# Notes on a two-helix minibinder against UPF0102 protein SCL_0513

The surface under study was a patch on UPF0102 protein SCL_0513, a protein from Pseudomonadota. One target helix made up most of it, offering small alanines, positively charged arginines and a few polar side chains. A neighboring strand and loop added a serine, a proline and a phenylalanine. The binder was an 86-residue minibinder that met this patch with two helices.

Target sequence: MRNPRDNLNRGREAEERACRHLQRQGLALTQRNYRSPFGEIDLVMQERNTLVFVEVRYRARPDFGSAAETVDTRKQARLRATAEHYRQNTPQASKKACRFDIVAITGDGEDGDFRWLRDVF

Starting binder sequence: MEKNYEGLTEEDKKFIKKEFEKKVKQFKGYTPLFLEKVKEIIERIKNEKNGKQKEENKEELIRTINLYLLGLKFFMEEVEEYKKSQ

Co-folded model of the target and the binder:
């Protein structure tokens, strides 16, 4: 049985693993866990002159469903609002192109499976 | 996804109420910050003599207000959802 505290720790680990993975792909970290009154963004990164807002998804075990790789409409709207909040409150950010990516991680440890979905909405 | 509120335990109801109260507190804290931001932008508009920069400040004001209105829409949706759980 999992408790909320264990889920928080796994979420933090997943975010760090996703960050390292994306950094190896050439992205630069700008900020972690950016919060707004509308929601939060797990990772704010930059690829060249593009802001990349990253949602990290974690599953401890492989499942047969693939719904975890989608973001429902309400979550999308909250992510867009949070990204706009970031762009309004960060110097020069409003002039940059932006996109939303998902990093889905299955399994624990250094060898977990990573799926990087670019520009998902 | 629509939530199903049938069969809620008393523990579930307490959790839902606590989560809703956190959202209320969060939004209440945001409003004065929004008003301070609006006041600051208006001051910049009034004092700016460069026409291009002044227009950019006006556009910033509009975006700031629109973002607050969107936040209010999200909060109203949370209120309606909470009412369904009662």
């Amino acid at each position: 049985m999992r408790n909320p505290r264990d889920n928080l720790n796994r979420g933090r680990e997943a975010e760090e693993r996703a960050c390292r993975h994306l950094q190896r792909q050439g992205l630069a970290l700008t900020q972690r866990n950016y919060r707004s009154p509308f929601g939060e963004i797990d990772l704010v990164m930059q690829e060249r002159n593009t802001l990349v807002f990253v949602e990290v998804r974690y599953r401890a075990r492989p499942d047969f469903g693939s719904a975890a790789e989608t973001v429902d409409t309400r979550k999308q709207a909250r992510l867009r609002a949070t990204a706009e909040h970031y762009r309004q409150n960060t110097p020069q950010a409003s002039k940059k192109a932006c996109r939303f990516d998902i990093v889905a991680i299955t399994g624990d440890g250094e060898d977990g499976d990573f799926r990087w979905l670019r520009d998902v909405f | 996804m629509e939530k199903n509120y049938e069969g809620l335990t008393e523990e579930d109801k307490k959790f839902i109420k606590k989560e809703f109260e956190k959202k209320v507190k969060q939004f209440k804290g945001y409003t004065p910050l929004f008003l301070e931001k609006v006041k600051e932008i208006i001051e910049r508009i009034k004092n700016e003599k460069n026409g291009k920069q002044k227009e950019e400040n006006k556009e910033e004001l509009i975006r700031t207000i629109n973002l607050y209105l969107l936040g209010l829409k999200f909060f109203m949706e949370e209120v309606e959802e909470y009412k369904k759980s009662q």

On the target, the helix residues were Arg74, Ala77, Arg78, Ala81, Glu84, His85, Gln88 and Asn89. Ser36 lay in the strand, and Pro37 and Phe38 in the loop. All structures and outcomes here came from a prediction model's scoring of the interface, and none was tested in the laboratory. The starting design was the first current lead, although the model could not place it on the target reliably.

## The faces of binder helices 1 and 2

The first candidate carried three mutations: tryptophan in place of Tyr30, isoleucine in place of Leu67 and tyrosine in place of Leu70. Introduced into the current lead, they produced a predicted loss in binding. Residue 30 sat in the binder's helix 1, the other two in helix 2. Neither version had a dependable docked arrangement, so no contacts could explain the loss or divide it among the three. The lead stayed as it was.

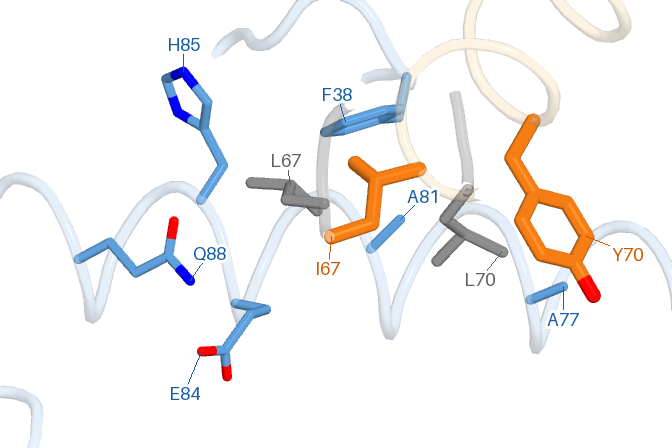
Close-up of isoleucine in place of Leu67 and tyrosine in place of Leu70 on the binder, old side chains gray and new ones orange, with target residues Phe38, Ala77, Ala81, Glu84, His85 and Gln88 in blue. In every panel, a dashed line is a polar contact in that particular model; the discussion ignores those that don't recur across predictions.

The next candidate had serine in place of Gly71, in helix 2. Applied to the current lead, the mutation was predicted to disfavor binding. It exchanged a bare hydrogen for a small polar side chain, and the added bulk may have been unwelcome. With no reliable placement before or after, that remained a guess. The lead was kept.

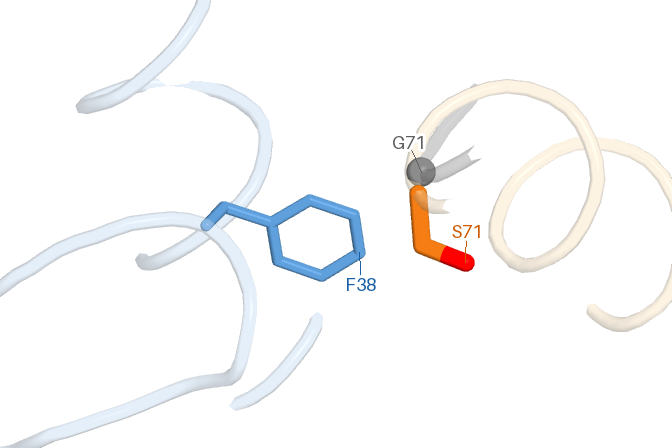
Close-up of serine in place of Gly71 on the binder, with target residue Phe38.

A single mutation followed in helix 1, arginine in place of Tyr30. The variant showed poorer predicted binding than the lead. It traded an aromatic ring for a long, positively charged chain, which may have suited a surface already containing arginines less well. Again, neither model offered contacts to check this against, and the lead did not change.

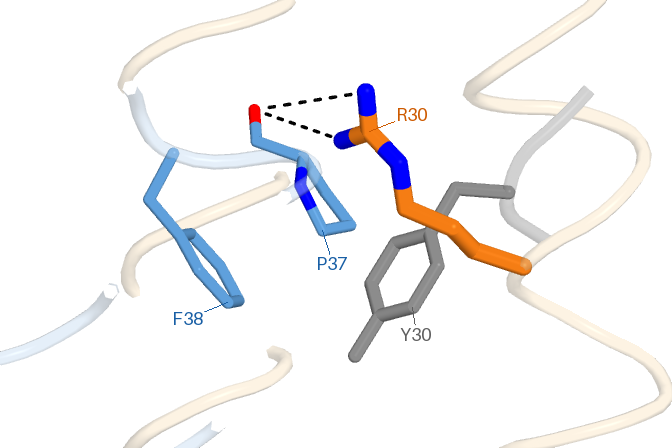
Close-up of arginine in place of Tyr30 on the binder, with target residues Pro37 and Phe38.

Another candidate put tyrosine in place of Phe74 in helix 2. From what the model said, this likely diminished binding. The ring was retained and a polar hydroxyl added, so the extra polarity may have been the drawback. No trustworthy contacts were available on either side of the comparison. The lead stood.

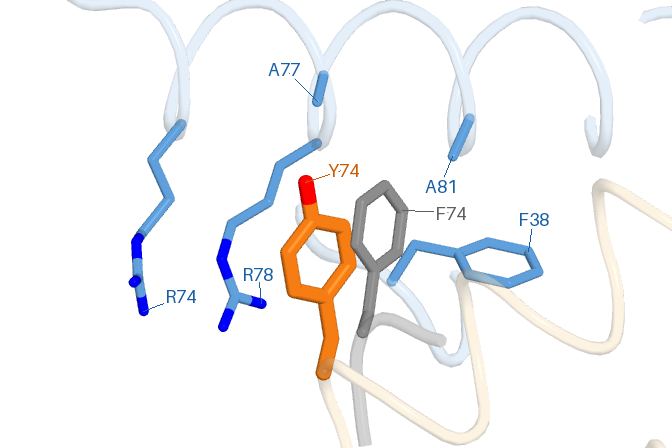
Close-up of tyrosine in place of Phe74 on the binder, with target residues Phe38, Arg74, Ala77, Arg78 and Ala81.

Consider next a triple candidate: leucine in place of Tyr30, of Lys37 and of Phe74. Together the mutations hurt predicted binding. Two aromatic rings and one positive charge, spread over both helices, all became the same medium-sized greasy side chain. Which replacement mattered could not be told, since the docked position was uncertain throughout. The lead was retained.

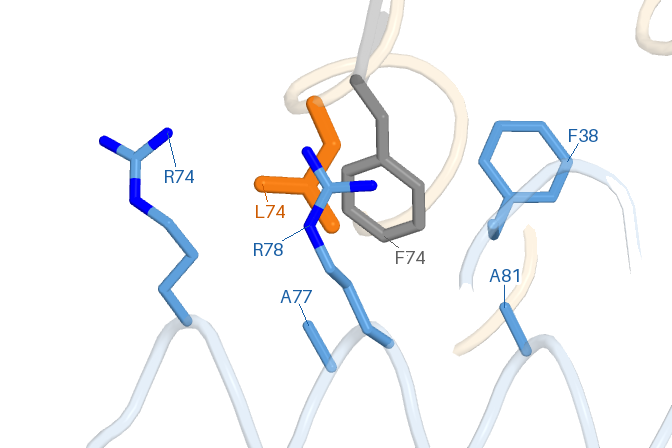
Close-up of leucine in place of Phe74 on the binder, with target residues Phe38, Arg74, Ala77, Arg78 and Ala81.

Note on serine in place of Met1, serine in place of Gln26 and glutamine in place of Glu77: together they improved predicted affinity for the target, and this candidate became the current lead. Residue 1 was in a loop, 26 in helix 1 and 77 in helix 2. Contacts could now be read. Ser26 lightly met the target's Pro37, Gln77 lightly met its Arg78, and Ser1 had no lasting contact. These were modest interactions, with no earlier ones to compare, so the gain could not be assigned to any one mutation.

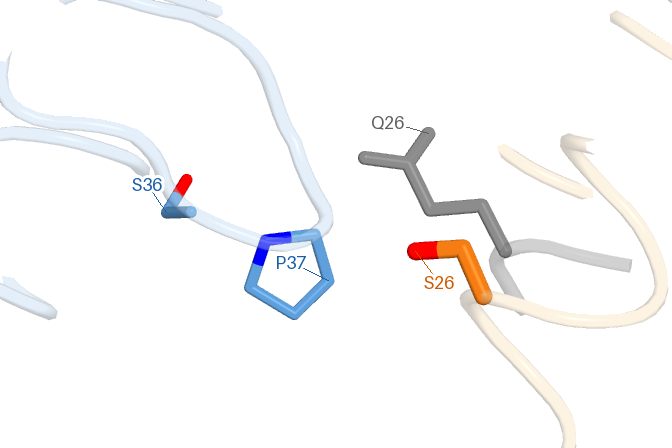
Close-up of serine in place of Gln26 on the binder, with target residues Ser36 and Pro37.

## Around the target's Gln88

The new lead was then given leucine in place of Ser26, threonine in place of Lys37 and histidine in place of Thr64. Introduced together, they produced a predicted loss in binding. In the lead, the side chain of Lys37 hydrogen-bonded to the backbone of the target's Gln88, Thr64 lightly met the same residue, and Ser26 touched Pro37. The variant could not be placed reliably. Threonine is shorter than lysine and uncharged, which may have cost the bond, but the other two changes could have contributed. The lead was kept.

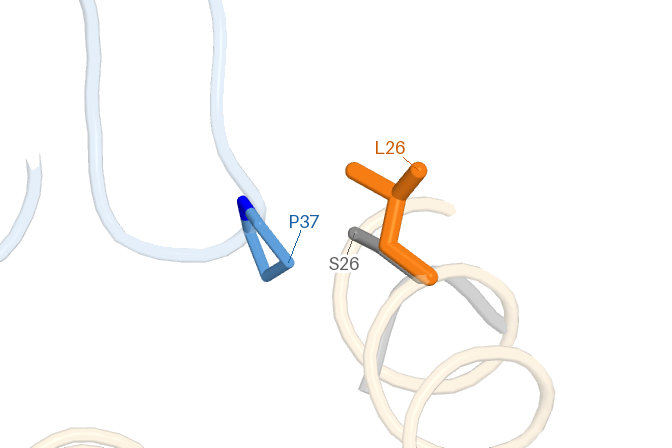
Close-up of leucine in place of Ser26, with the variant laid onto the earlier design's pose and target residue Pro37 shown.

Glutamate in place of Arg63, in helix 2, came next. Applied to the current lead, it was predicted to disfavor binding strongly. Arg63 had reached the target's Gln88 through a backbone hydrogen bond, and no dependable contact remained afterward. Glutamate has a backbone too, so losing that bond did not in itself explain the result. The reversal of charge may have been the problem. The lead did not change.

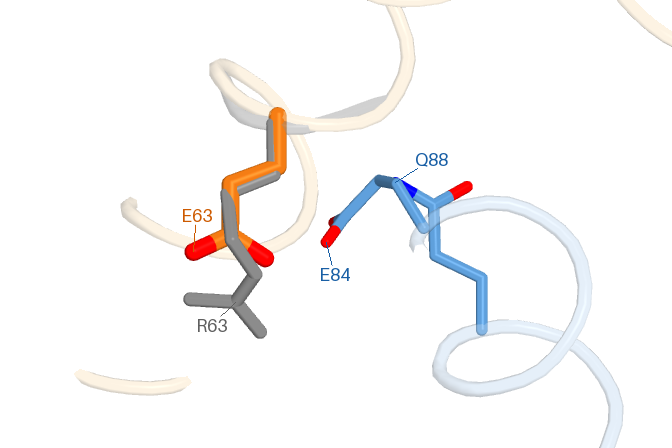
Close-up of glutamate in place of Arg63, with the variant laid onto the earlier design's pose and target residues Glu84 and Gln88 shown.

## Facing the target's Arg74 and Arg78

One candidate had alanine in place of Glu78, in helix 2. The variant showed much poorer predicted binding. In the lead, Glu78 formed salt bridges with two target residues, Arg74 and Arg78. Alanine carries no charge and could form neither, which probably accounted for much of the drop. The lead stayed in place.

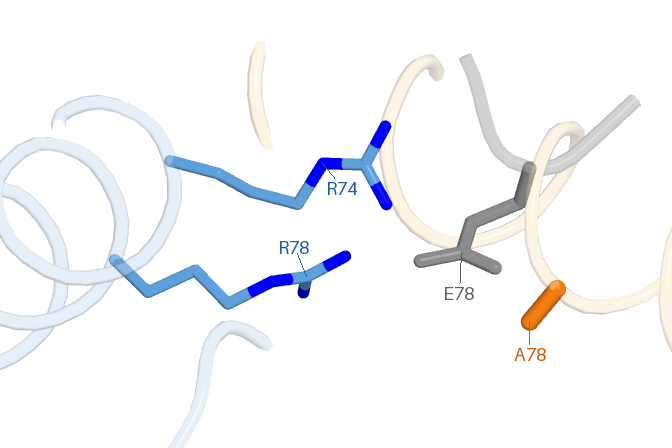
Close-up of alanine in place of Glu78 on the binder, with target residues Arg74 and Arg78.

Asparagine in place of Phe74 was tried four residues earlier in the same helix. From what the model said, it likely diminished binding by a large margin. Phe74 had nestled against the target's Phe38, Ala77, Arg78 and Ala81. Asparagine is smaller and polar, so it was probably a poor substitute in this largely nonpolar setting. The docked arrangement was no longer reliable, and the lead was retained.

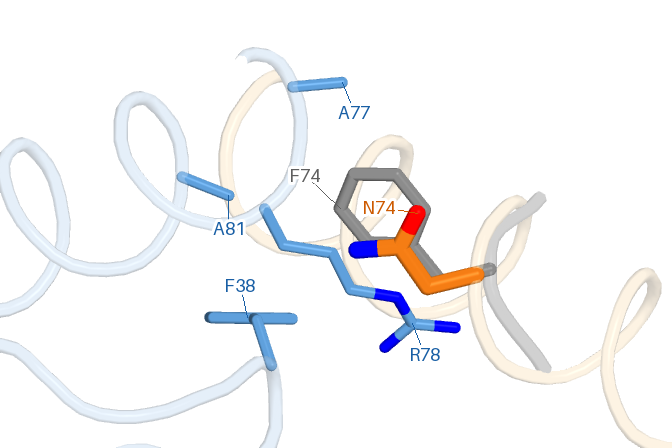
Close-up of asparagine in place of Phe74, with the variant laid onto the earlier design's pose and target residues Phe38, Ala77, Arg78 and Ala81 shown.

Position 78 returned with aspartate in place of Glu78. This mutation helped predicted binding greatly, and the candidate became the current lead. Aspartate kept the negative charge on a shorter side chain. It held the salt bridge with the target's Arg78 but gave up the one with Arg74. Elsewhere, the backbone of Phe74 gained a hydrogen bond to Arg78, while the backbone of Arg63 lost its bond to Gln88. The shorter acid may have let the helix settle better near Arg78, though this mixed exchange did not fully explain so large a gain.

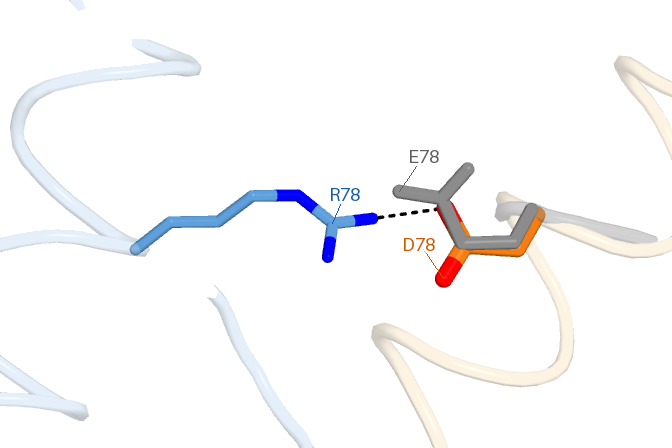
Close-up of aspartate in place of Glu78, with the old binder laid onto the new pose and target residue Arg78 shown.

## Along the target helix, from Phe38 to Gln88

Note on leucine in place of Arg63, proline in place of Leu67 and glutamine in place of Asp78, all in helix 2: together they greatly weakened predicted affinity. In the lead, Leu67 rested against the target's Phe38, Ala81, Glu84 and His85. Arg63 lightly met Glu84 and Gln88, and Asp78 held its salt bridge with Arg78. None of these contacts could be read in the variant. Proline tends to disrupt helices and glutamine has no charge, so either could have done harm. The lead was kept.

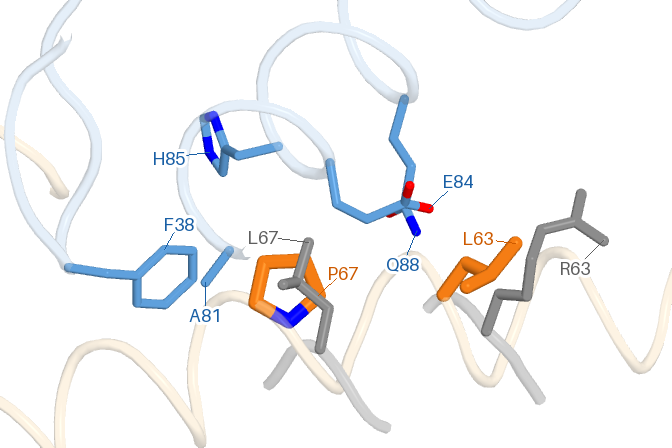
Close-up of proline in place of Leu67 and leucine in place of Arg63, with the variant laid onto the earlier design's pose and target residues Phe38, Ala81, Glu84, His85 and Gln88 shown.

Back in helix 1, alanine was put in place of Lys37. Introduced into the current lead, it produced a large predicted loss in binding. The lysine side chain had been hydrogen-bonded to the backbone of the target's Gln88. Alanine has no polar group with which to replace that bond, a likely reason for the loss. The lead remained.

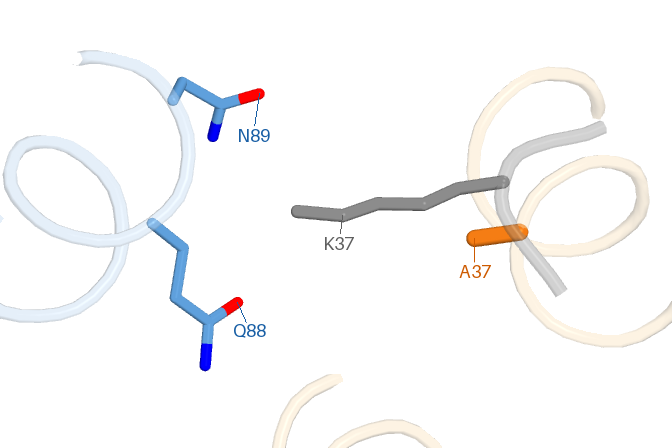
Close-up of alanine in place of Lys37 on the binder, with target residues Gln88 and Asn89.

Isoleucine in place of Phe15 was also tested in helix 1. Applied to the current lead, it was predicted to be binding-neutral. Phe15 had leaned on the target's Pro4, outside the main patch, and isoleucine kept no lasting contact there. That contact therefore seemed to contribute little. With no clear advantage, the mutation was not carried forward.

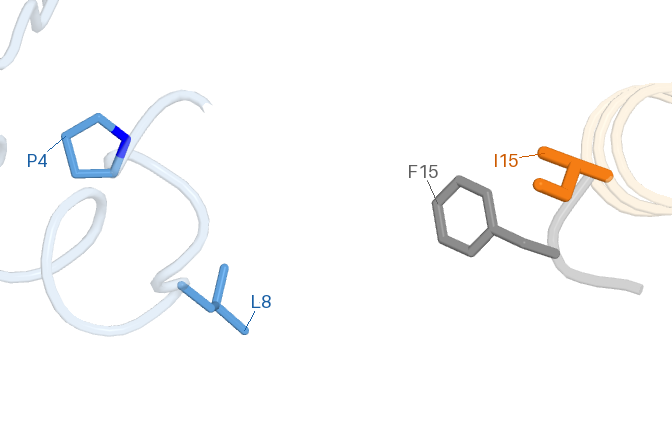
Close-up of isoleucine in place of Phe15 on the binder, with target residues Pro4 and Leu8.

The following candidate combined serine in place of Glu11, leucine in place of Ser26 and arginine in place of Phe74. The variant showed much poorer predicted binding. Glu11 had no lasting contact in the lead, and Ser26 only grazed the target's Ser36 and Pro37. Phe74 lay against Phe38, Ala77, Arg78 and Ala81. Arginine there would have replaced a nonpolar ring with a positive charge close to Arg78, a plausible source of trouble, though the three changes were not separated. The lead stayed.

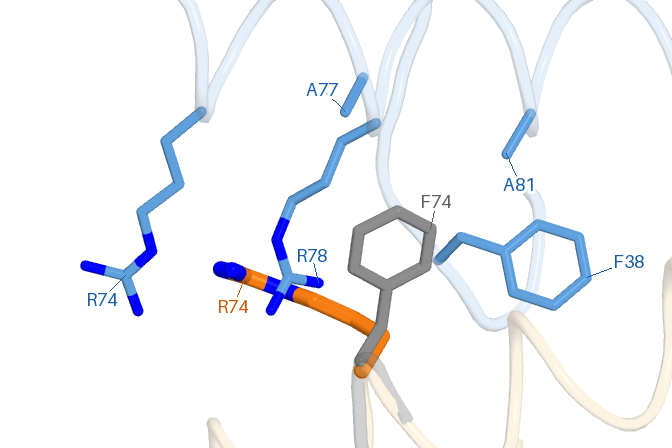
Close-up of arginine in place of Phe74, with the variant laid onto the earlier design's pose and target residues Phe38, Arg74, Ala77, Arg78 and Ala81 shown.

A further triple set leucine in place of Thr64, leucine in place of Phe74 and glutamate in place of Gln77. From what the model said, the combination likely diminished binding. Leu74 still met the target's Ala77 and Arg78 and kept the backbone hydrogen bond to Arg78, but lost Phe38 and Ala81. Gln77's hydrogen bond to Arg78 gave way to light contacts with Arg74 and Arg78, and residue 64 still grazed Gln88. Leucine's smaller size may explain the lost reach, but blame could not be apportioned. The lead was unchanged.

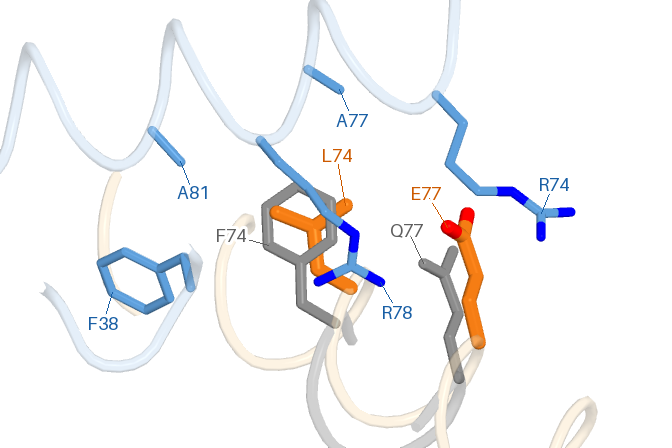
Close-up of leucine in place of Phe74 and glutamate in place of Gln77 on the binder, with target residues Phe38, Arg74, Ala77, Arg78 and Ala81.

Now for phenylalanine in place of Tyr30, in helix 1. It hurt predicted binding. Both rings rested against the target's Pro37 and Phe38, so the listed contacts did not explain the difference. The only chemical loss was the hydroxyl, which may have been useful in a way those contacts did not capture. The lead was retained.

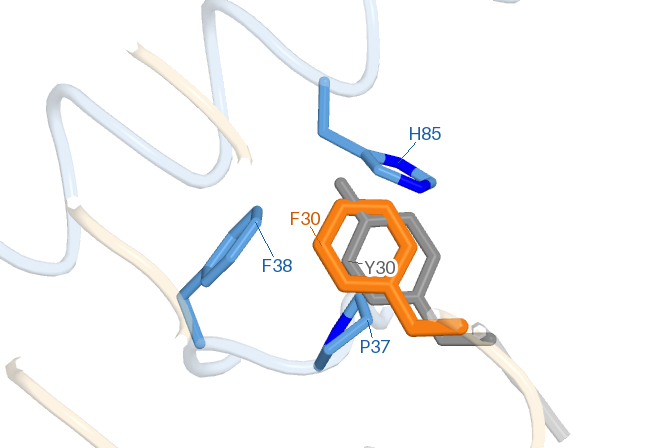
Close-up of phenylalanine in place of Tyr30 on the binder, with target residues Pro37, Phe38 and His85.

Note on phenylalanine in place of Leu70, in helix 2: it greatly weakened predicted affinity. Leu70 had sat against the target's Ala81, while the new ring found no lasting contact. Phenylalanine is larger, and may have been too bulky for this spot. The lead held.

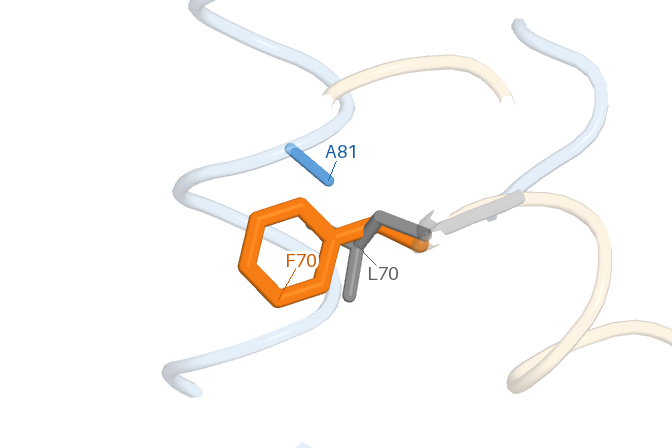
Close-up of phenylalanine in place of Leu70 on the binder, with target residue Ala81.

Alanine in place of Thr64, also in helix 2, was introduced into the current lead and produced a predicted gain in binding. The candidate became the new lead. Residue 64 grazed the target's Gln88 both before and after, so its own contact did not account for the gain. Next to it, however, the backbone of Arg63 regained a hydrogen bond to Gln88. The smaller side chain may have made that easier.

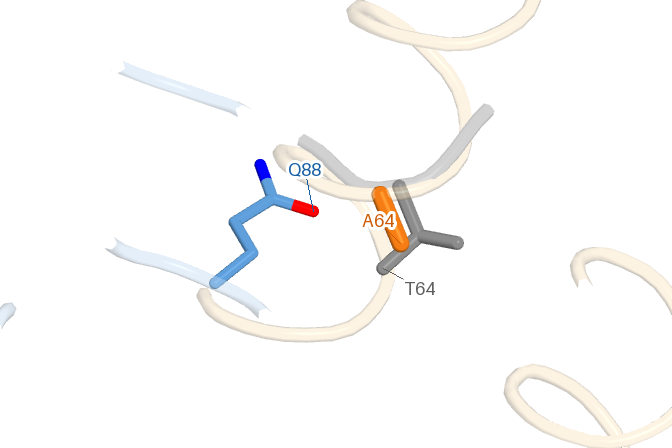
Close-up of alanine in place of Thr64 on the binder, with target residue Gln88.

## The assembled interface

That last candidate was the overall best, predicted to bind far better than the starting design. It differed from the start by serine at positions 1 and 26, alanine at 64, glutamine at 77 and aspartate at 78.

Final binder sequence: SEKNYEGLTEEDKKFIKKEFEKKVKSFKGYTPLFLEKVKEIIERIKNEKNGKQKEENKEELIRAINLYLLGLKFFMQDVEEYKKSQ

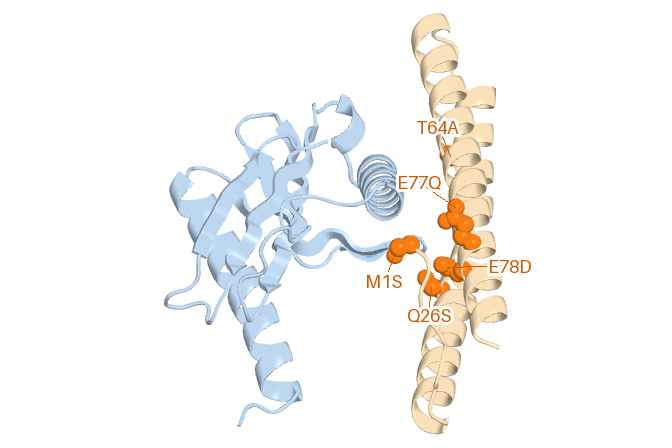
The whole final complex, with the target in pale blue, the binder in pale orange and the side chains that differ from the start shown as orange spheres.

## What this target wants from a binder

The predictions favored a nonpolar strip on helix 2, framed by a few polar contacts. At its center, position 74 wanted the large, nonpolar ring of phenylalanine against the target's Phe38, Ala77, Arg78 and Ala81. Asparagine and tyrosine each did worse there alone, as did leucine and arginine in combinations. Position 70 favored leucine beside Ala81: phenylalanine alone was much worse, and tyrosine appeared only in a losing combination. Leu67 had broad contacts along the target helix, but its replacements, isoleucine and proline, were tested only alongside other mutations.

Position 78 called for a negative charge facing the target's Arg78, with aspartate preferred to glutamate. Alanine there was costly, and glutamine fell within a losing combination. On helix 1, position 37 favored lysine, whose side chain reached the backbone of Gln88. Removing it for alanine was costly, and threonine and leucine fared no better in combinations. Position 30 favored tyrosine against Pro37 and Phe38, since even phenylalanine was predicted to be worse.

Near Gln88, the predictions favored arginine over glutamate at position 63 and a small alanine at 64. The larger histidine and leucine at 64 appeared only in losing combinations. Glycine was preferred to serine at 71, for reasons the contacts did not show. Position 15 seemed tolerant.

The predictions therefore advised against polar or charged replacements at 74, loss of the acid at 78, loss of the lysine at 37 and added bulk at 70. The benefit of the changes at 1, 26 and 77 remained a shared one, with no single mutation shown to be responsible.